A glutamate on a helix, flanked by hydrophobic side chains, is the landmark of this site on UPF0235 protein ENN38_01150, from Actinomycetota. The binder is a nanobody, numbered sequentially along its chain rather than by an antibody scheme. All structures and binding changes here come from computer prediction, not laboratory measurement.

Target: MLDIKEHKSGIVLPIYVQIRSSRAGISEVAKDCLKIRVCSLAKEGKANRETVKILAKLFKVPKSKISILSGETARHKRILIQDVSKDYILMILEKYVFL

Starting nanobody: DVQLVESGGGLVQAGGSLRVSCAASGRTFSDLIMGWFRQAPGKEREFVAAIGAYSGITYYADSVKGRFTISRDSAKNTVYLQMNSLKPEDTAVYYCAAGYLYSSIGFNRPGGVDYWGQGTQVTVSS

This is the structural model for those sequences.
Amino acid sequence: MLDIKEHKSGIVLPIYVQIRSSRAGISEVAKDCLKIRVCSLAKEGKANRETVKILAKLFKVPKSKISILSGETARHKRILIQDVSKDYILMILEKYVFL
Amino acid sequence: DVQLVESGGGLVQAGGSLRVSCAASGRTFSDLIMGWFRQAPGKEREFVAAIGAYSGITYYADSVKGRFTISRDSAKNTVYLQMNSLKPEDTAVYYCAAGYLYSSIGFNRPGGVDYWGQGTQVTVSS
């Protein structure tokens, strides 16, 4: 089960970032995390900006509402998304998983 | 631990209708994508329909679109498949299927299913 945690200002989403990919985007909704592909060669800096961009587009929220709570220099990251519910996130991911 | 029990299968003439039901028991019915697969003799198990846990969106195989309707009654922990305009080609064992929200395989393939029912036979005579 994807372990989305409630937070006082939104939700915390566990992700895994795969760097050096030929194209950016969502790789899969895995059991414990959302897997993201990024084109960046490094696990931080540009990869973090790419990750925020992908998540903002997927969940239709401003980039300013997305921040990295932990794992800023690691592939496994915990992402805060403000002003959204767990149910909204699950609904969006469910639509993605069907096709 | 989830258990799925199908009912409502039987023999029906072509052009007829039949409703199959799947009762779910266990801890997390509300968190599961629910659906139906079918398997004709000598063929692989194929996707028929699914209904989401969180979105309530329904999905259908092309071969059944417009004829079959999946629905969900959360109060009864039950999923239904209403099958209209039945054809002999719809003859199969129909399996209730459930899965969690994950996998690059997707629920529309058997590998994306976490729990299977025992199946119920649907036979459509010409």

At the outset, the nanobody's CDR2 loop hydrogen-bonds to that glutamate, the target's Glu94, while CDR3 reaches the target's Ala30 and Lys31. Every mutation is in the nanobody.

## Trial 1: position 57

Q: Ile57, in CDR2, rests against the target's Lys95. What does Ile57Ser do?

A: Predicted binding is about the same, and the starting design stays. Serine only grazes Lys95, and the binder's Asp31 leaves the target's Met1, so these contacts seem to matter little.

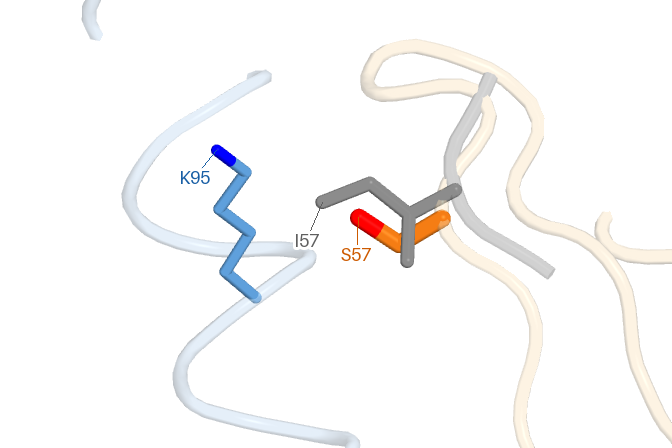
Ile57Ser beside Lys95, with the old side chain gray, the new one orange and target residues blue. Here and below, any dashes link polar atoms that lie close in one sampled model; some don't hold up in repeat predictions, and the text doesn't count them.

## Trial 2: positions 54, 57 and 102

Q: Tyr54, in CDR2, lies on the target's Leu90 and Glu94, Ile57 on Lys95, and Tyr102, in CDR3, on Ala30 and Lys31. What if Tyr54Trp, Ile57Ser and Tyr102Thr come together?

A: The result is a better predicted binder, and all three are carried forward. Trp54 keeps the backbone hydrogen bond to Glu94 and extends to the target's Asp87 and Met91. Thr102 and the binder's Ser103 hydrogen-bond to the backbone of the target's Val29. The binder's Ser104 bonds to Glu28, and its Asp114 forms a salt bridge with Lys31. Ile57Ser alone changed little, so the gain probably involves the other mutations, whose shares cannot be separated.

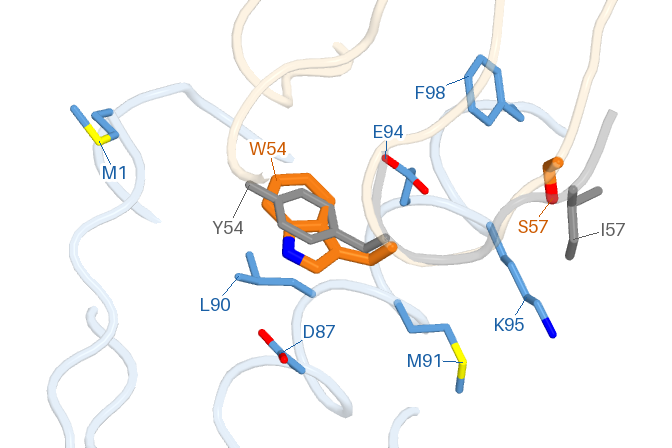
Tyr54Trp and Ile57Ser, with the target's Asp87, Leu90, Met91, Glu94, Lys95 and Phe98.

## Trial 3: position 102

Q: Thr102 bonds to the target's Val29 backbone and touches Lys31. How does Thr102Trp fare?

A: It scores below the best design so far and is dropped. Tryptophan lies against the target's Met1, Ala30 and Lys31, but the bonds from Thr102 and Ser103 to Val29 disappear. The bulky ring probably holds the loop away from that strand.

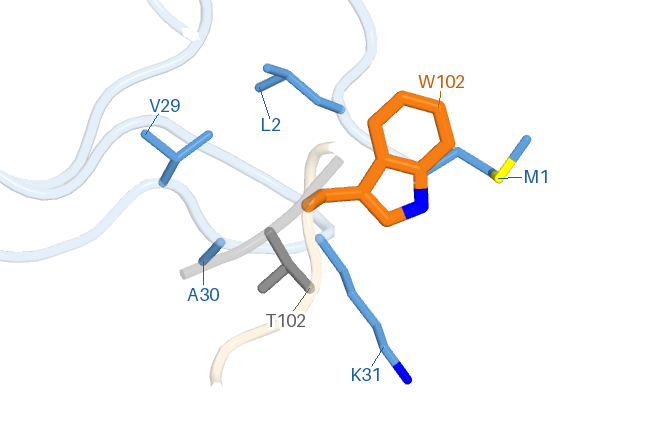
Thr102Trp, with the target's Met1, Val29, Ala30 and Lys31.

## Trial 4: position 101

Q: Leu101, in CDR3, nestles among the target's Val29, Leu93, Glu94 and Val97. What follows from Leu101Thr?

A: The design is predicted to bind far worse, and leucine stays. No reliable bound arrangement emerges. Shorter and more polar, threonine probably cannot fill this largely hydrophobic spot.

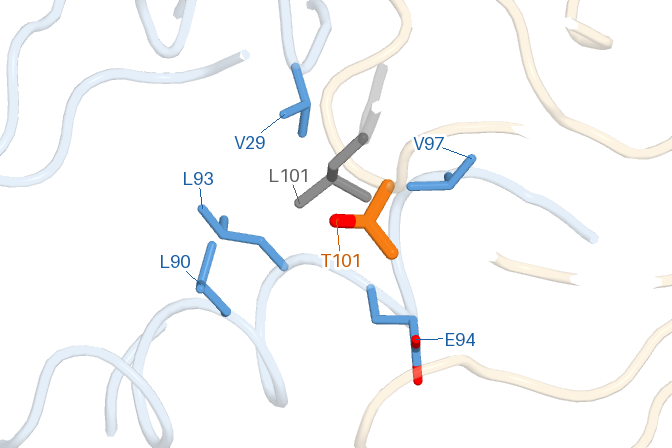
Leu101Thr, with the target's Val29, Leu90, Leu93, Glu94 and Val97.

## Trial 5: position 54

Q: Trp54 covers the target's Asp87, Leu90, Met91 and Glu94. What happens with Trp54His?

A: This is a poorer predicted binder, so tryptophan remains. Histidine keeps Leu90, Met91 and the backbone bond to Glu94, but no longer packs against Asp87 or Glu94. Its smaller ring likely buries less of the helix.

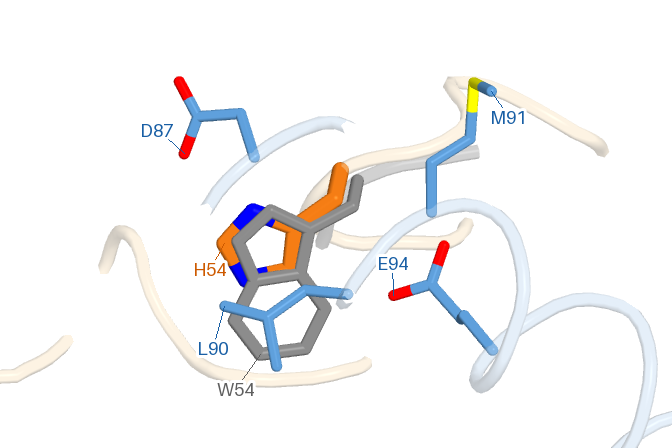
Trp54His, with the target's Asp87, Leu90, Met91 and Glu94.

## Trial 6: position 54

Q: Trp54 still spans that stretch of target helix. What about Trp54Ile?

A: It scores far below the best design so far and is discarded. The model cannot place the nanobody with confidence. Hydrophobicity alone seems insufficient: tyrosine, tryptophan and histidine all offer a flat ring, which branched isoleucine lacks.

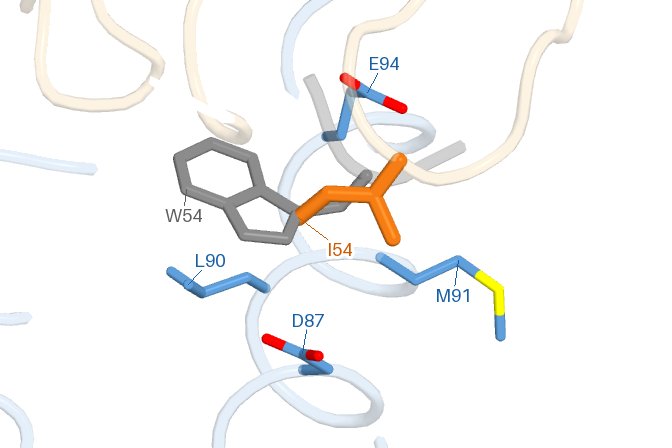
Trp54Ile, with the target's Asp87, Leu90, Met91 and Glu94.

## Trial 7: position 52

Q: Gly52, in CDR2, just brushes the target's Glu94 and Phe98. What does Gly52Lys bring?

A: It makes a much poorer predicted binder, with no dependable docking, and glycine is retained. Lysine might pair with a glutamate, but there is probably no room for it where the loop hugs the helix.

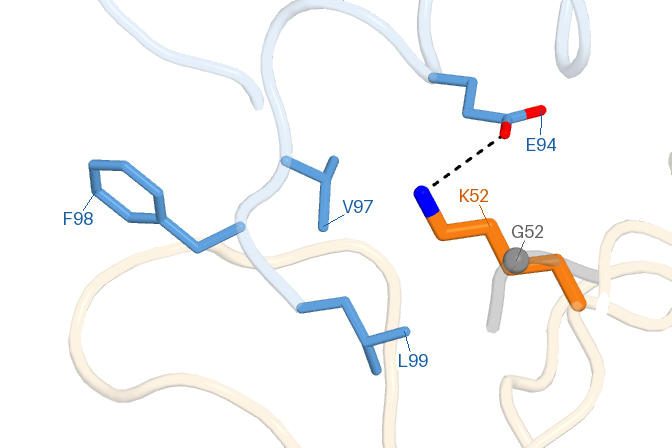
Gly52Lys, with the target's Glu94, Val97, Phe98 and Leu99.

## Trial 8: position 102

Q: Thr102 meets the target's Val29 backbone and Lys31. Where does Thr102Val lead?

A: The design is predicted to bind worse and is set aside. Valine still touches Lys31, but the bond to Val29 goes, as does that between the binder's Ser104 and the target's Glu28. Valine is shaped like threonine without the hydroxyl, which suggests that polarity helps here.

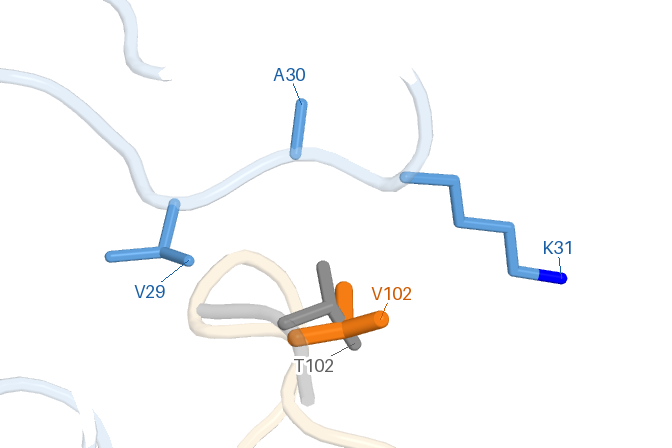
Thr102Val, with the target's Val29, Ala30 and Lys31.

## Trial 9: position 102

Q: With Thr102 again beside the target's Val29 and Lys31, what is the effect of Thr102Asp?

A: It scores far lower, yielding no trustworthy complex, and threonine stays. Despite the nearby lysine, a negative charge may be costly against backbone carbonyls and close to the target's Glu28.

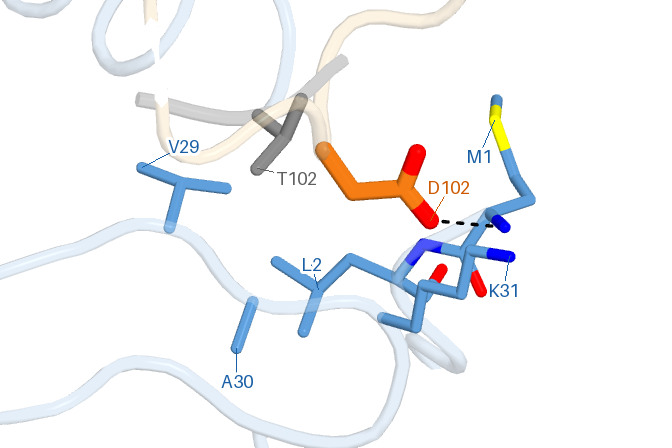
Thr102Asp, with the target's Met1, Val29, Ala30 and Lys31.

## Trial 10: position 99

Q: Gly99, in CDR3, makes no consistent contact with the target. What comes of Gly99Arg?

A: It is predicted to bind better and joins the best design so far. Arginine has no lasting target contact either. The binder's Phe107 gains the target's Phe98, while Leu101 loses Val29, and the Thr102 and Ser104 hydrogen bonds lapse. The contacts do not clearly explain the gain, though replacing a flexible glycine may reshape or steady the loop.

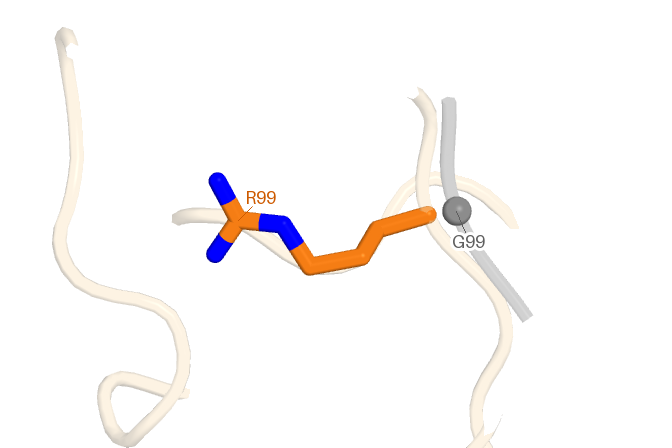
Gly99Arg, with no target residue near enough to draw.

## Trial 11: position 55

Q: Ser55, in CDR2, holds the target's Glu94 through backbone and side-chain hydrogen bonds, and touches Lys95. How does Ser55Asn compare?

A: It is a far poorer predicted binder and is not kept. No convincing bound position is found. Serine's short hydroxyl probably meets the glutamate at a distance that the larger amide cannot match.

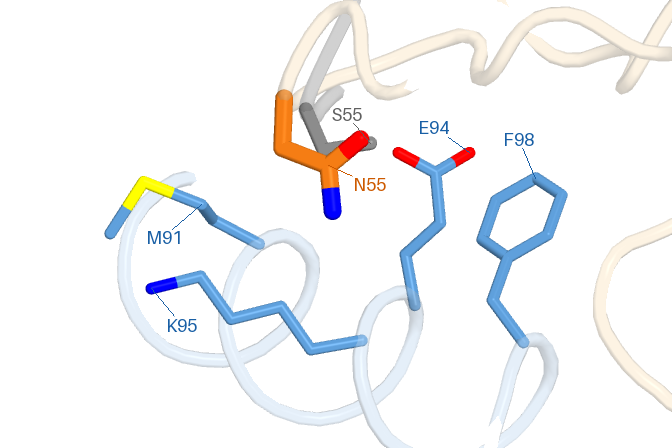
Ser55Asn, with the target's Met91, Glu94, Lys95 and Phe98.

## Trial 12: position 111

Q: Gly111, in CDR3, has no regular partner on the target. What does Gly111Asp do?

A: The design scores about level, so glycine stays. Aspartate finds no partner either. The binder's Thr102 and Ser104 regain their hydrogen bonds, while Thr102 stops packing against the target's Lys31 and Ser103 against Val29. These shifts may offset each other.

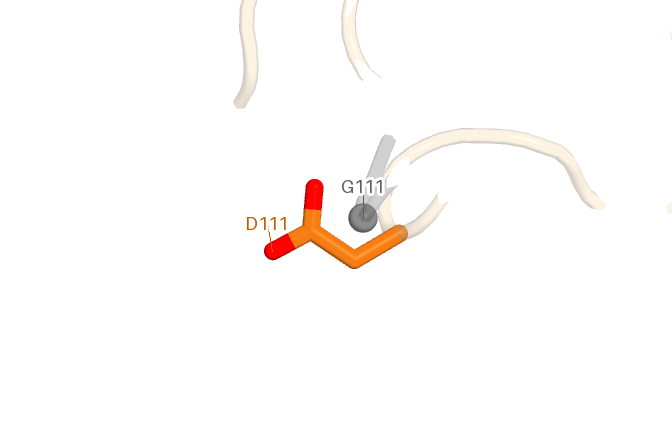
Gly111Asp, with no target residue close enough to show.

## Trial 13: positions 31, 54 and 59

Q: Asp31, in CDR1, touches the target's Met1, Trp54 covers the helix from Asp87 to Glu94, and Tyr59, in CDR2, leans on Phe98. What of Asp31Phe, Trp54Arg and Tyr59Trp together?

A: The combination is predicted to bind far worse, without a credible complex, and none is kept. Losing the ring at 54 is a plausible cause, given Trp54Ile, but no single mutation can be blamed.

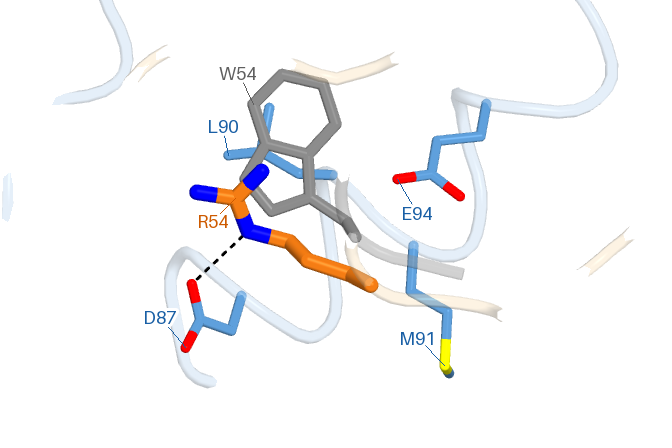
Trp54Arg, with the target's Asp87, Leu90, Met91 and Glu94.

## Trial 14: position 59

Q: Tyr59 sits against the target's Phe98. What happens with Tyr59Ile?

A: It scores above the best design so far and is carried forward. Isoleucine keeps the Phe98 contact, the binder's Phe107 reaches the target's Val97, and Thr102 and Ser104 recover their bonds to Val29 and Glu28, though Ser103 packs less on Val29. A compact hydrophobic side chain may let CDR3 settle more closely.

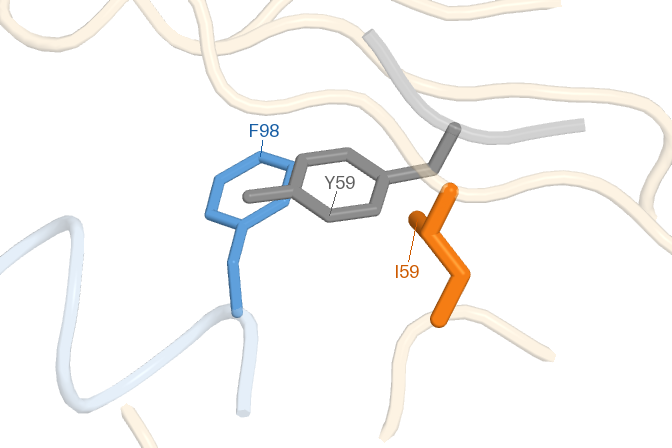
Tyr59Ile beside the target's Phe98.

## Trial 15: position 102

Q: Thr102 once more bonds to the target's Val29 backbone and touches Lys31. What about Thr102Asn?

A: Predicted binding is essentially unchanged, and threonine remains. Asparagine keeps Lys31 but lacks the bond to Val29, so that bond appears dispensable. Considering tryptophan, valine and aspartate too, being small, polar and uncharged seems to matter more.

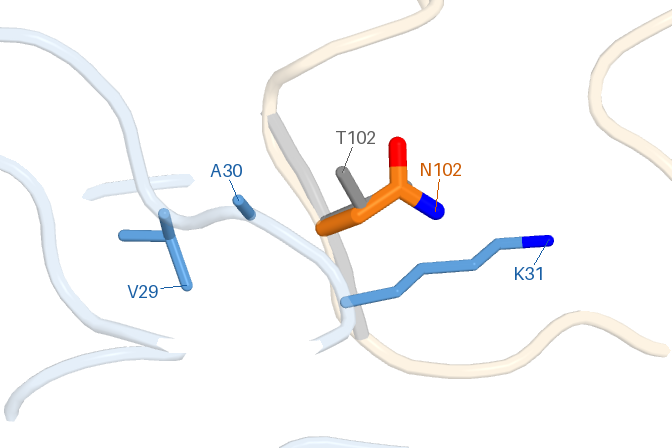
Thr102Asn, with the target's Val29, Ala30 and Lys31.

## Trial 16: position 101

Q: Leu101 lies among the target's Val29, Leu93, Glu94 and Val97. What does Leu101Ala do?

A: It is a much poorer predicted binder, and leucine is retained. The nanobody docks differently, with alanine only skimming the target's Val29 and Phe98. As with threonine, a shorter side chain probably fails to anchor the loop.

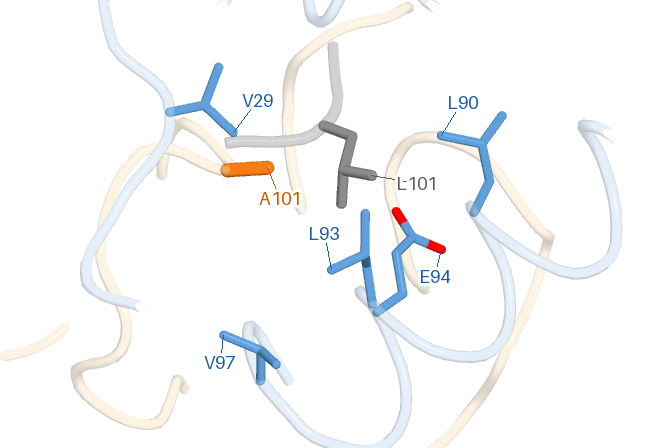
Leu101Ala, with the target's Val29, Leu90, Leu93, Glu94 and Val97.

## What the target wants

The best design overall comes from trial 14 and carries Tyr54Trp, Ile57Ser, Tyr59Ile, Gly99Arg and Tyr102Thr. It is predicted to bind far better than the start, with a confidently modelled interface.

Final nanobody: DVQLVESGGGLVQAGGSLRVSCAASGRTFSDLIMGWFRQAPGKEREFVAAIGAWSGSTIYADSVKGRFTISRDSAKNTVYLQMNSLKPEDTAVYYCAARYLTSSIGFNRPGGVDYWGQGTQVTVSS

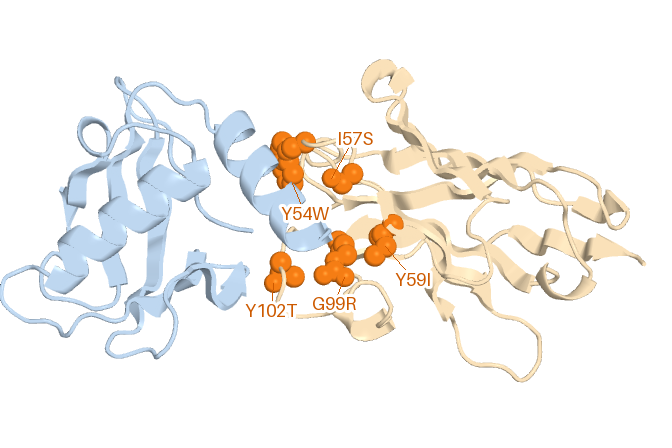
The final complex, with the target pale blue, the binder pale orange and side chains that differ from the start as orange spheres.

The predictions favor a broad aromatic ring at binder position 54, covering the target's Leu90 and Met91, and a leucine at 101, seated among Val29, Leu93 and Val97. The target's Glu94 is held by the backbone of binder residues 53 to 55 and by the hydroxyl of Ser55. Its Phe98 suits hydrophobic neighbors: the binder's Ile33, Ile59 and Phe107.

Along the target's strand, they favor a small, neutral, polar residue at binder position 102, with Ser103 and Ser104 bonding to the target's Val29 and Glu28, and Asp114 pairing with Lys31. Arginine at 99 appears to help indirectly, while 57 and 111 tolerate the changes tried.

They weigh against shortening Leu101, shrinking or removing the ring at 54, enlarging Gly52 or Ser55, and placing a bulky, purely hydrophobic or acidic side chain at 102.